Interviewer: What is the target?

Designer: It is the ferredoxin subunit of a nitrite reductase and ring-hydroxylating dioxygenase from Gammaproteobacteria, or possibly one domain of it.

Interviewer: The target's sequence is: MNYYSLEKLINLYDGYRKLFKIDNHNLLLLQLDGQRYLIESRCPHRGHALSTADMEGDQIVCPLHGYRFDLRSGALQHFTEEPCRSLRRYDIVDRDNELGVVLDN

The starting design, a minibinder of 93 residues, is: SEELKQFLFREFGGFWDDMDRILGDMPDEEKDELTREIWEEILDYFRKNPAPPEEMRRQAAEMQEGFFPILREIGRAYEEEMRRSGGHHRRNQ

A model of the two together, with the target as the first chain:
Amino acid sequence: MNYYSLEKLINLYDGYRKLFKIDNHNLLLLQLDGQRYLIESRCPHRGHALSTADMEGDQIVCPLHGYRFDLRSGALQHFTEEPCRSLRRYDIVDRDNELGVVLDN
Amino acid sequence: SEELKQFLFREFGGFWDDMDRILGDMPDEEKDELTREIWEEILDYFRKNPAPPEEMRRQAAEMQEGFFPILREIGRAYEEEMRRSGGHHRRNQ
Repeated sequence: MNYYSLEKLINLYDGYRKLFKIDNHNLLLLQLDGQRYLIESRCPHRGHALSTADMEGDQIVCPLHGYRFDLRSGALQHFTEEPCRSLRRYDIVDRDNELGVVLDN
Repeated sequence: SEELKQFLFREFGGFWDDMDRILGDMPDEEKDELTREIWEEILDYFRKNPAPPEEMRRQAAEMQEGFFPILREIGRAYEEEMRRSGGHHRRNQ
């Protein structure tokens, strides 16, 4: 397991979103209403990118088929075709003046 | 119908997460296709066999119990196939 620096705290703001590719992990860091989320960057249903997805309340909305996931739990909230697994979330590590993540390589 | 889909989604609760975990490192594309096939089978069964909600809950629980051994065997077979091909795998995240 290794620590990876993602972003300096001074650069974060509500509406922030940024993609990170770290080895085989593709991650999306988000900030909304003072809350920060680190999630997989692609929808659990068929892999459409989430980087441009709308956020409505505490949900992220995949633009392709309208699947909705709760950002706090990752749970699927709305589906239009078949169900899918939960959205993967990653624990953010607060460290001095930055955010990071611990990943397996 | 949409109402039937939502009812079945609730009754299969965490089944889709359990399925993902059981299938392990199987590629997402293969997991997605299997999910679609299972969901279509579930929908087809309940559309052809309407029943009161209490009976449908019992049937859904029984179906889940029946799927888990099958999923474990599929996952085991995938791991065996990867081992026979020299250990080359793709992590699908």

Where is the site?

Designer: It lies on the target's loops, mainly the stretches from R42 to G47 and from L76 to R88, which mix nonpolar and charged side chains. The binder faces it with its first and second helices. All the structures here, and every verdict on whether binding goes up, goes down or holds, come from computation and not from measurement.

Interviewer: Call the best design so far the template. What does the replacement K5E do to it?

Designer: K5, in the binder's first helix, only grazes the target's F79. The variant ranks worse, so lysine stays. E5 makes no lasting contact with the target. The reversed charge may be unwelcome near the target's acidic E81 and E82, but the contacts don't establish that.

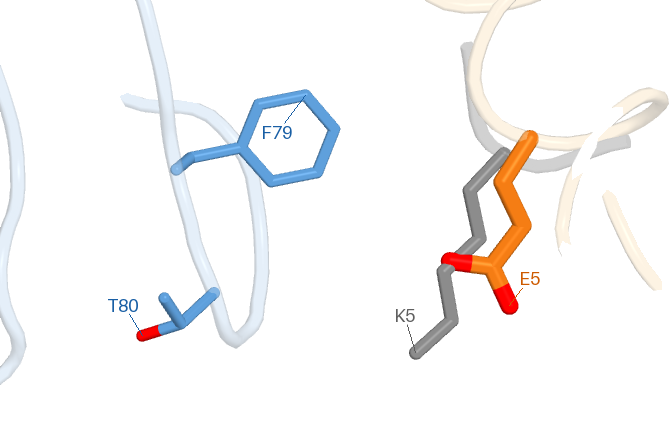
K5E beside the target's F79 and T80, with the old side chain gray, the new one orange and target residues blue. Dashes in these pictures mark polar contacts in a single prediction; a bond that most other predictions lack is treated as absent in the text.

Interviewer: What about F9M, a turn along the same helix?

Designer: The binder's F9 rests against the target's L76, F79 and P83, a nonpolar patch. Predicted binding is unchanged, and the template keeps F9. Methionine holds on to L76 and F79 and trades P83 for Q77, which suggests that a flexible, greasy chain can stand in for the ring.

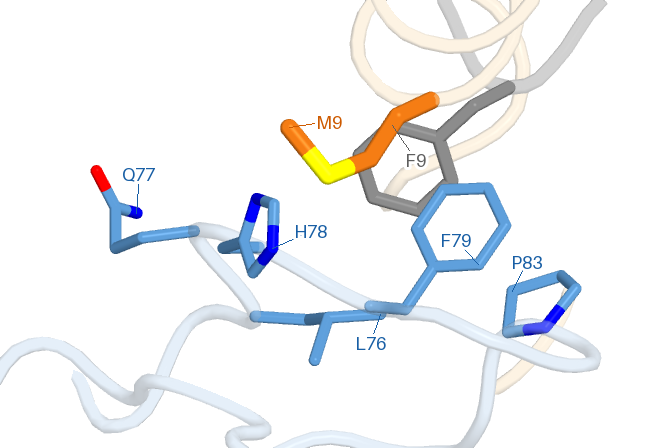
F9M with the target's L76, Q77, H78, F79 and P83.

Interviewer: How does D17E fare?

Designer: D17, also in the first helix, lies against the target's S86 and hydrogen-bonds to both its side chain and its backbone. The predicted loss is large, and the replacement is dropped. The variant has no reliable modelled placement on the target. Glutamate keeps the charge but is one carbon longer, so it probably overshoots the position those bonds require.

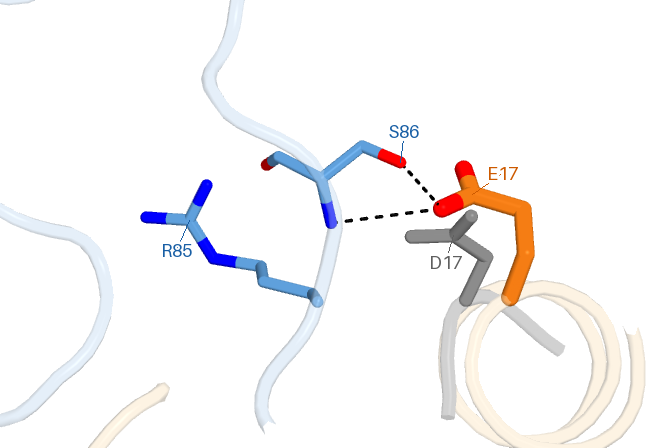
D17E with the target's R85 and S86.

Interviewer: And Q93T, at the end of the chain?

Designer: Q93 sits in the binder's tail and leans on the target's N24. The variant ranks about the same, so the template stands. Threonine has no stable contact, which implies that the touch on N24 is worth little.

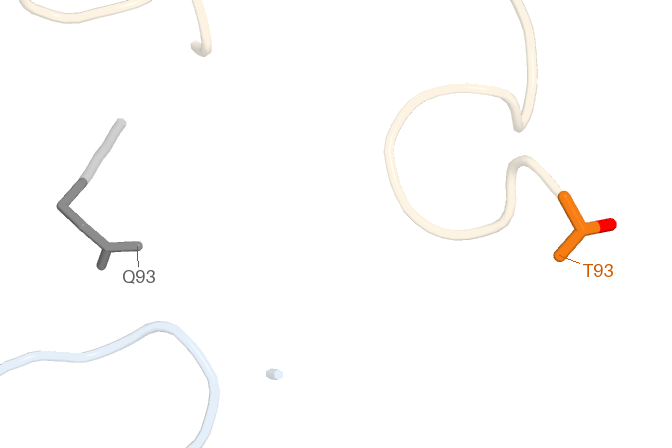
Q93T, with the old binder laid onto the new pose and no target residue near enough to draw.

Interviewer: What happens with W16S?

Designer: The binder's W16, in the first helix, packs against the target's P83. The modelled interface deteriorates sharply, and tryptophan is retained. The binder shifts, with S16 now against C84 and R85 and the binder's W39 off F79. The binder's K5 gains a hydrogen bond to the backbone of T80, and its D28 forms a salt bridge with R85 but also comes near the like-charged E40. These new contacts don't compensate, and I infer that the broad ring against proline helps seat the binder.

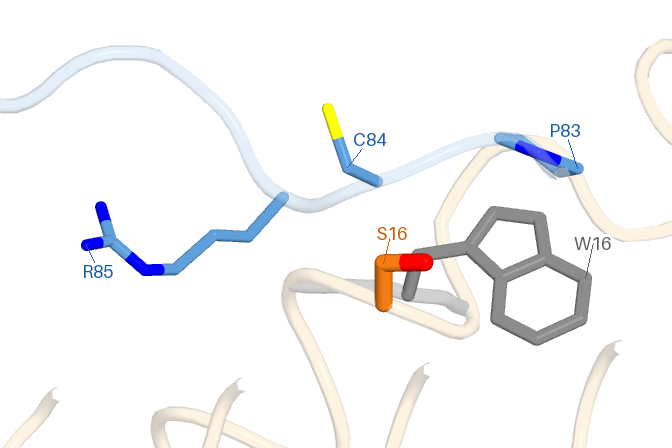
W16S with the target's P83, C84 and R85.

Interviewer: Back at position 17, what does D17A give?

Designer: It removes the carboxylate that bonds to the target's S86. Predicted affinity falls steeply, so aspartate stays. No dependable pose emerges. Alanine's side chain cannot hydrogen-bond, so a side chain that merely fits the space seems insufficient.

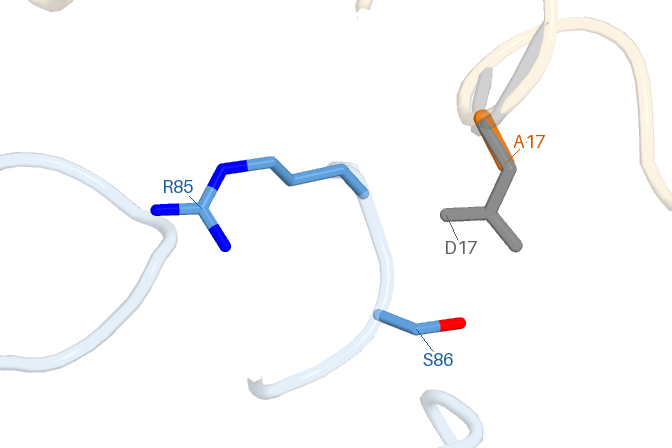
D17A laid onto the earlier design's pose, with the target's R85 and S86.

Interviewer: The next step is Q6M. What comes of it?

Designer: Q6, in the binder's first helix, just brushes the target's F79. There is no predicted gain or loss, and the template is kept. Methionine finds no steady partner, so this position probably lies too far out to use the nonpolar patch.

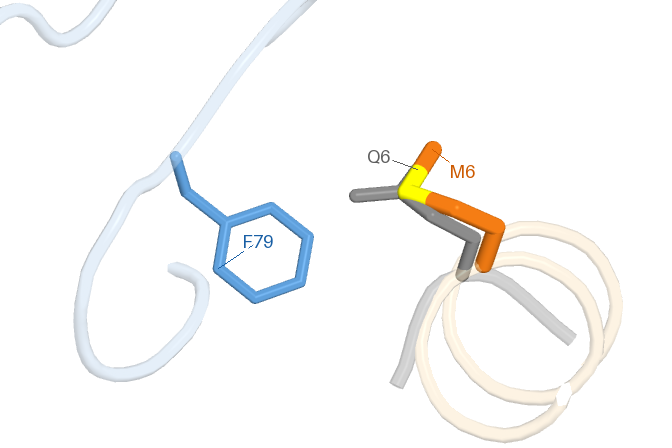
Q6M with the target's F79.

Interviewer: And F9W?

Designer: This enlarges the ring that sits on the target's L76, F79 and P83. Predicted binding is reduced, and F9 remains. Tryptophan keeps those neighbours and adds Q77, so the contacts alone don't explain the result. The larger ring may fit less comfortably, and touching more residues need not mean better packing.

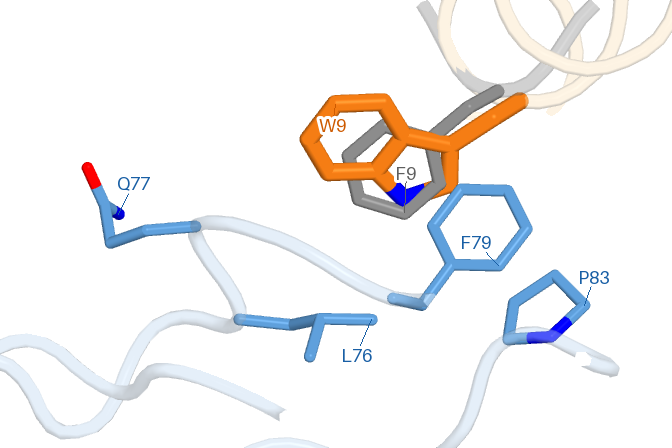
F9W with the target's L76, Q77, F79 and P83.

Interviewer: Moving to the binder's second helix, what does T35Q do?

Designer: T35 makes only glancing contact with the target's E82 and P83. The variant ranks better and becomes the template. Q35 packs against the target's C84, so its extra length plausibly bridges a gap that the short, branched threonine leaves open. Glutamine also tends to suit a helix better, which may contribute.

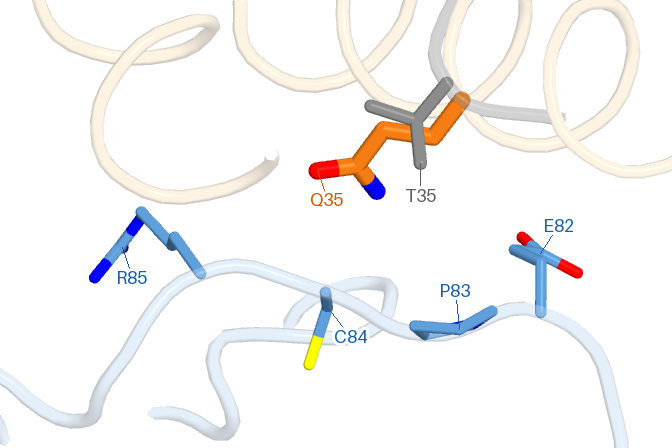
T35Q with the target's E82, P83, C84 and R85.

Interviewer: With Q35 in place, how does D17S compare?

Designer: In this template D17 still hydrogen-bonds to the target's S86, and it packs against both R85 and S86. The result is a large predicted loss, and the replacement is discarded. The serine variant cannot be placed with confidence. Its hydroxyl can hydrogen-bond, but it is shorter and uncharged, and apparently no substitute for the carboxylate.

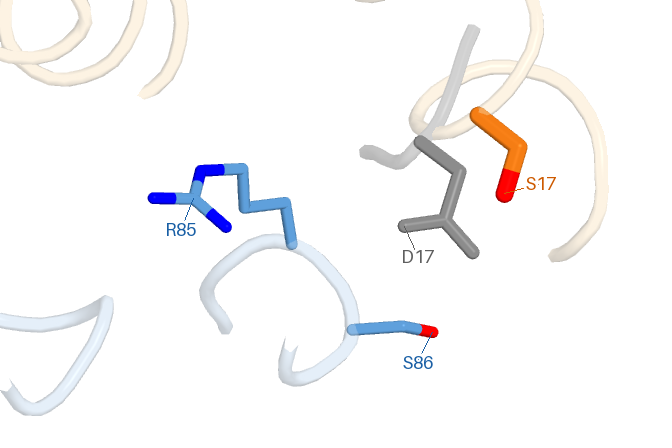
D17S with the target's R85 and S86.

Interviewer: What about R91V?

Designer: R91, in the binder's tail, skims the target's N24. Predicted affinity holds level, and arginine stays. Valine makes no persistent contact, so neither the length nor the charge seems to matter much here.

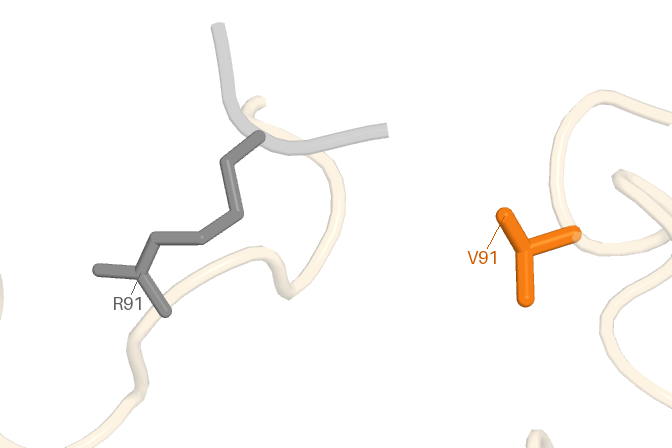
R91V, with the old binder laid onto the new pose and no target residue within drawing range.

Interviewer: How does the template respond to F9N?

Designer: The binder's F9 is still covering the target's L76, F79 and P83. With asparagine the design ranks far worse, so F9 is kept. N9 reaches only F79. A small polar amide probably leaves the patch poorly covered, whereas methionine has enough nonpolar bulk for the job.

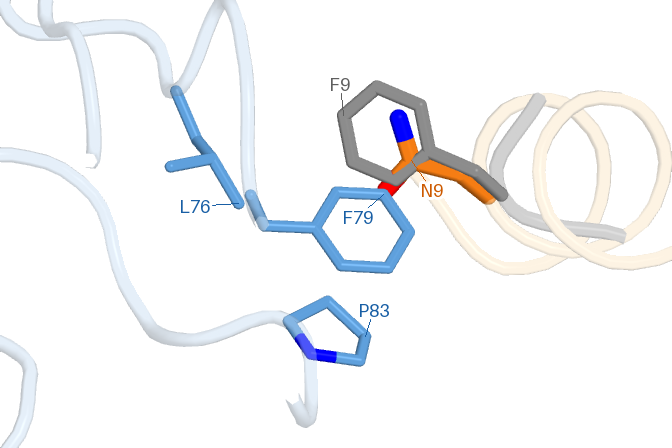
F9N with the target's L76, F79 and P83.

Interviewer: And to W39K?

Designer: W39, in the binder's second helix, lies across the target's F79, E82 and P83. Predicted binding is greatly reduced, and tryptophan stays. Lysine touches only E82, and the pose moves: the binder's W16 leaves P83, and its D17 stops packing on R85 and S86. In exchange, the binder's L8 meets P83, while its K5 meets E81 and bonds to the backbone of T80. A positive charge beside E82 looks attractive, but the wide ring appears to hold the surrounding interface in register.

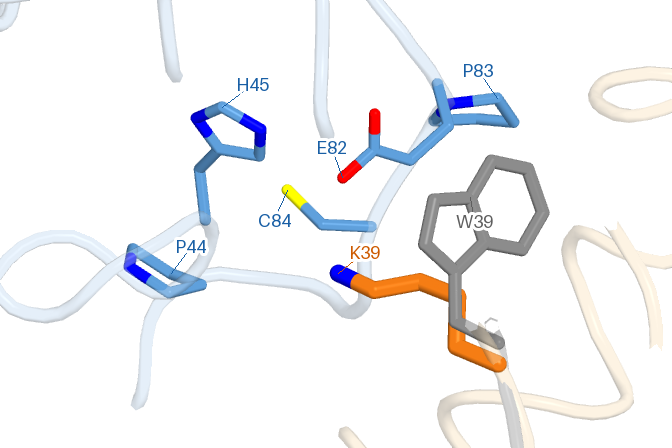
W39K, with the old binder laid onto the new pose and the target's P44, H45, E82, P83 and C84.

Interviewer: What does A61R do in the third helix?

Designer: The binder's A61 has no regular contact with the target. The ranking is essentially unchanged, and so is the template. Arginine finds no partner either, presumably because the position is away from the interface.

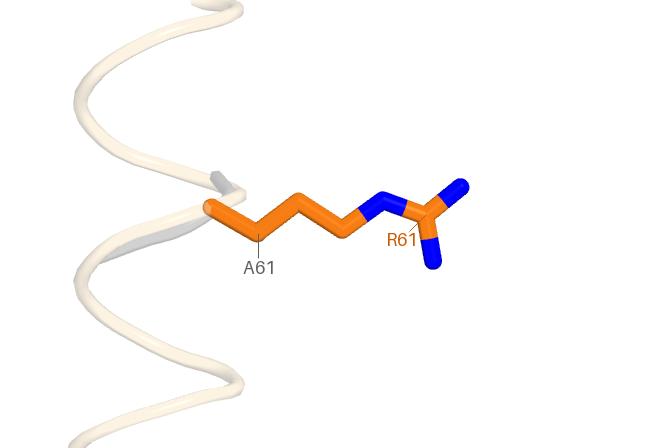
A61R, with no target residue close enough to draw.

Interviewer: D17E comes up again, now alongside Q35. What is the outcome?

Designer: It replaces the aspartate that sits against the target's R85 and bonds to S86. Predicted affinity again falls a long way, and D17 is retained. There is once more no trustworthy pose. Taken with alanine and serine, this suggests that the position needs both the carboxylate and aspartate's particular reach.

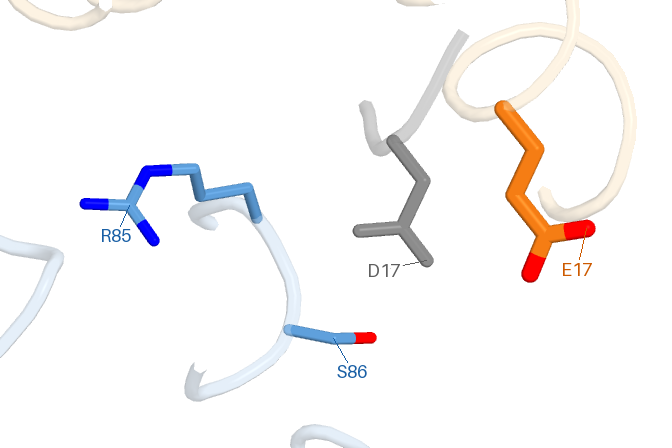
D17E on the Q35 template, with the target's R85 and S86.

Interviewer: And the same exchange at another position, D44E?

Designer: D44, in the binder's second helix, makes no sustained contact with the target. Predicted binding is unchanged, and the replacement isn't adopted. E44 stays clear of the target too, and the binder's D17 loses its packing on R85 at no evident cost. An extra carbon seems harmless where there are no bonds to the target to keep aligned.

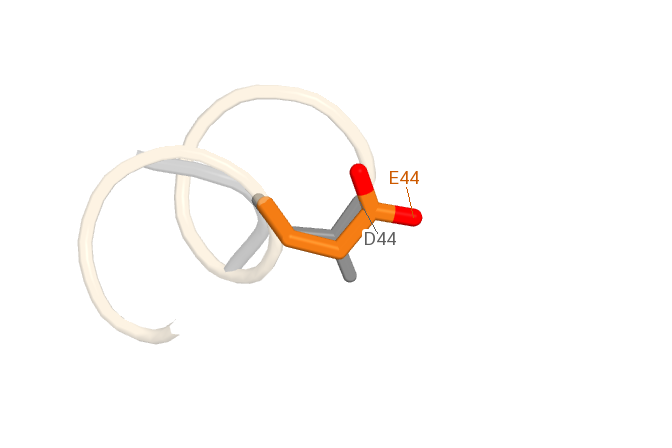
D44E, with no target residue near enough to show.

Interviewer: What does F9W give on this template?

Designer: F9 has the same target neighbours as before, L76, F79 and P83. The predicted loss is large this time, and phenylalanine stays. The variant yields no convincing pose. Both attempts are consistent with tryptophan being too bulky, though the contacts don't say why the penalty is greater here.

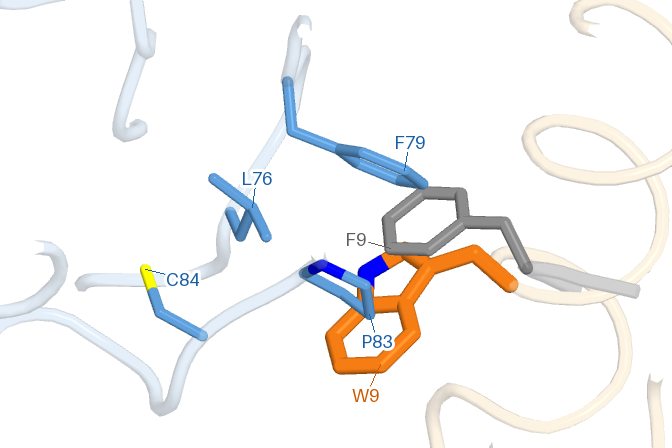
F9W with the target's L76, F79, P83 and C84.

Interviewer: How about Q93M?

Designer: In this template the binder's Q93 makes faint contact with the target's N24, H25, N26, E40 and R88. The two designs rank about level, so glutamine remains. Methionine settles on none of those residues. As with threonine, the likely reading is a loose tail that contributes little.

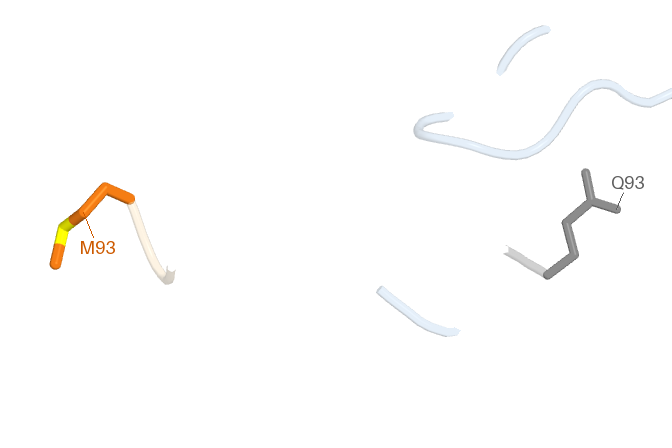
Q93M, with the old binder laid onto the new pose and no target residue close enough to appear.

Interviewer: And D32W?

Designer: D32, in the binder's second helix, packs against the target's R46. The modelled interface improves, and this variant becomes the template. W32 lies against H45, R46 and G47 and hydrogen-bonds to the backbone of P44 and H45. Giving up an acid beside an arginine might look costly, but D32 shows no salt bridge there. Tryptophan probably gains by covering more of this loop while offering its ring NH to backbone carbonyls.

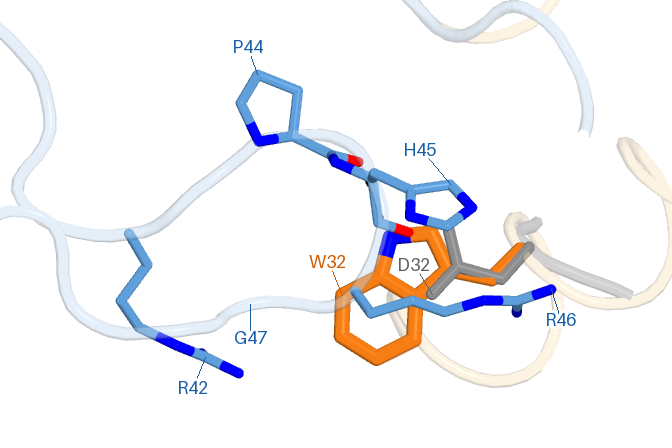
D32W with the target's R42, P44, H45, R46 and G47.

Interviewer: Which design is best overall?

Designer: The one carrying T35Q and D32W. It ranks better than the start and has a confidently predicted interface, although whether it really binds is unknown. Its sequence is: SEELKQFLFREFGGFWDDMDRILGDMPDEEKWELQREIWEEILDYFRKNPAPPEEMRRQAAEMQEGFFPILREIGRAYEEEMRRSGGHHRRNQ

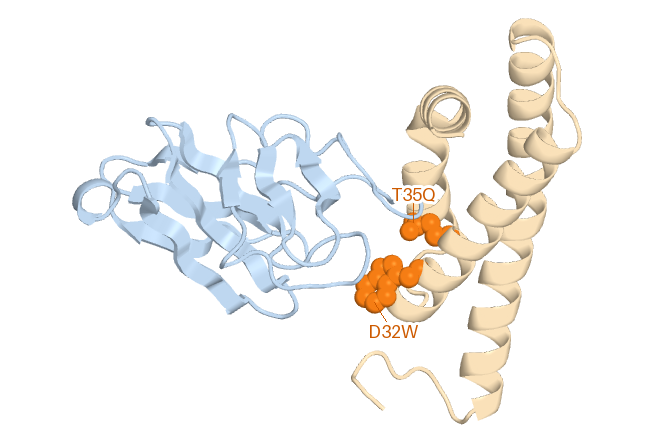
The whole final complex, with the target pale blue, the binder pale orange and the side chains that differ from the start as orange spheres.

Interviewer: So what does this target want from a binder?

Designer: The predictions favor nonpolar cover over the target's L76, F79 and P83. That means phenylalanine at binder position 9, with methionine about as good, and tryptophans at 16 and 39 on and around P83. Beside this, they favor aspartate at 17, bonded to the target's S86. The binder's D20 forms salt bridges with the target's R85 and R88, while its R36 packs on E82 but sits near the like-charged R46; neither is tested by a replacement. The predicted gains come from the second helix, with glutamine at 35 reaching the target's C84 and tryptophan at 32 engaging the loop from P44 to G47.

They argue against glutamate at binder position 5, tryptophan or asparagine at 9, serine at 16, lysine at 39, and a longer acid or a small neutral residue at 17. The replacements tried at 6, 44 and 61 and in the tail make little predicted difference. What the models favor is keeping the aromatic cluster and the aspartate intact while extending contact along the neighbouring target loops.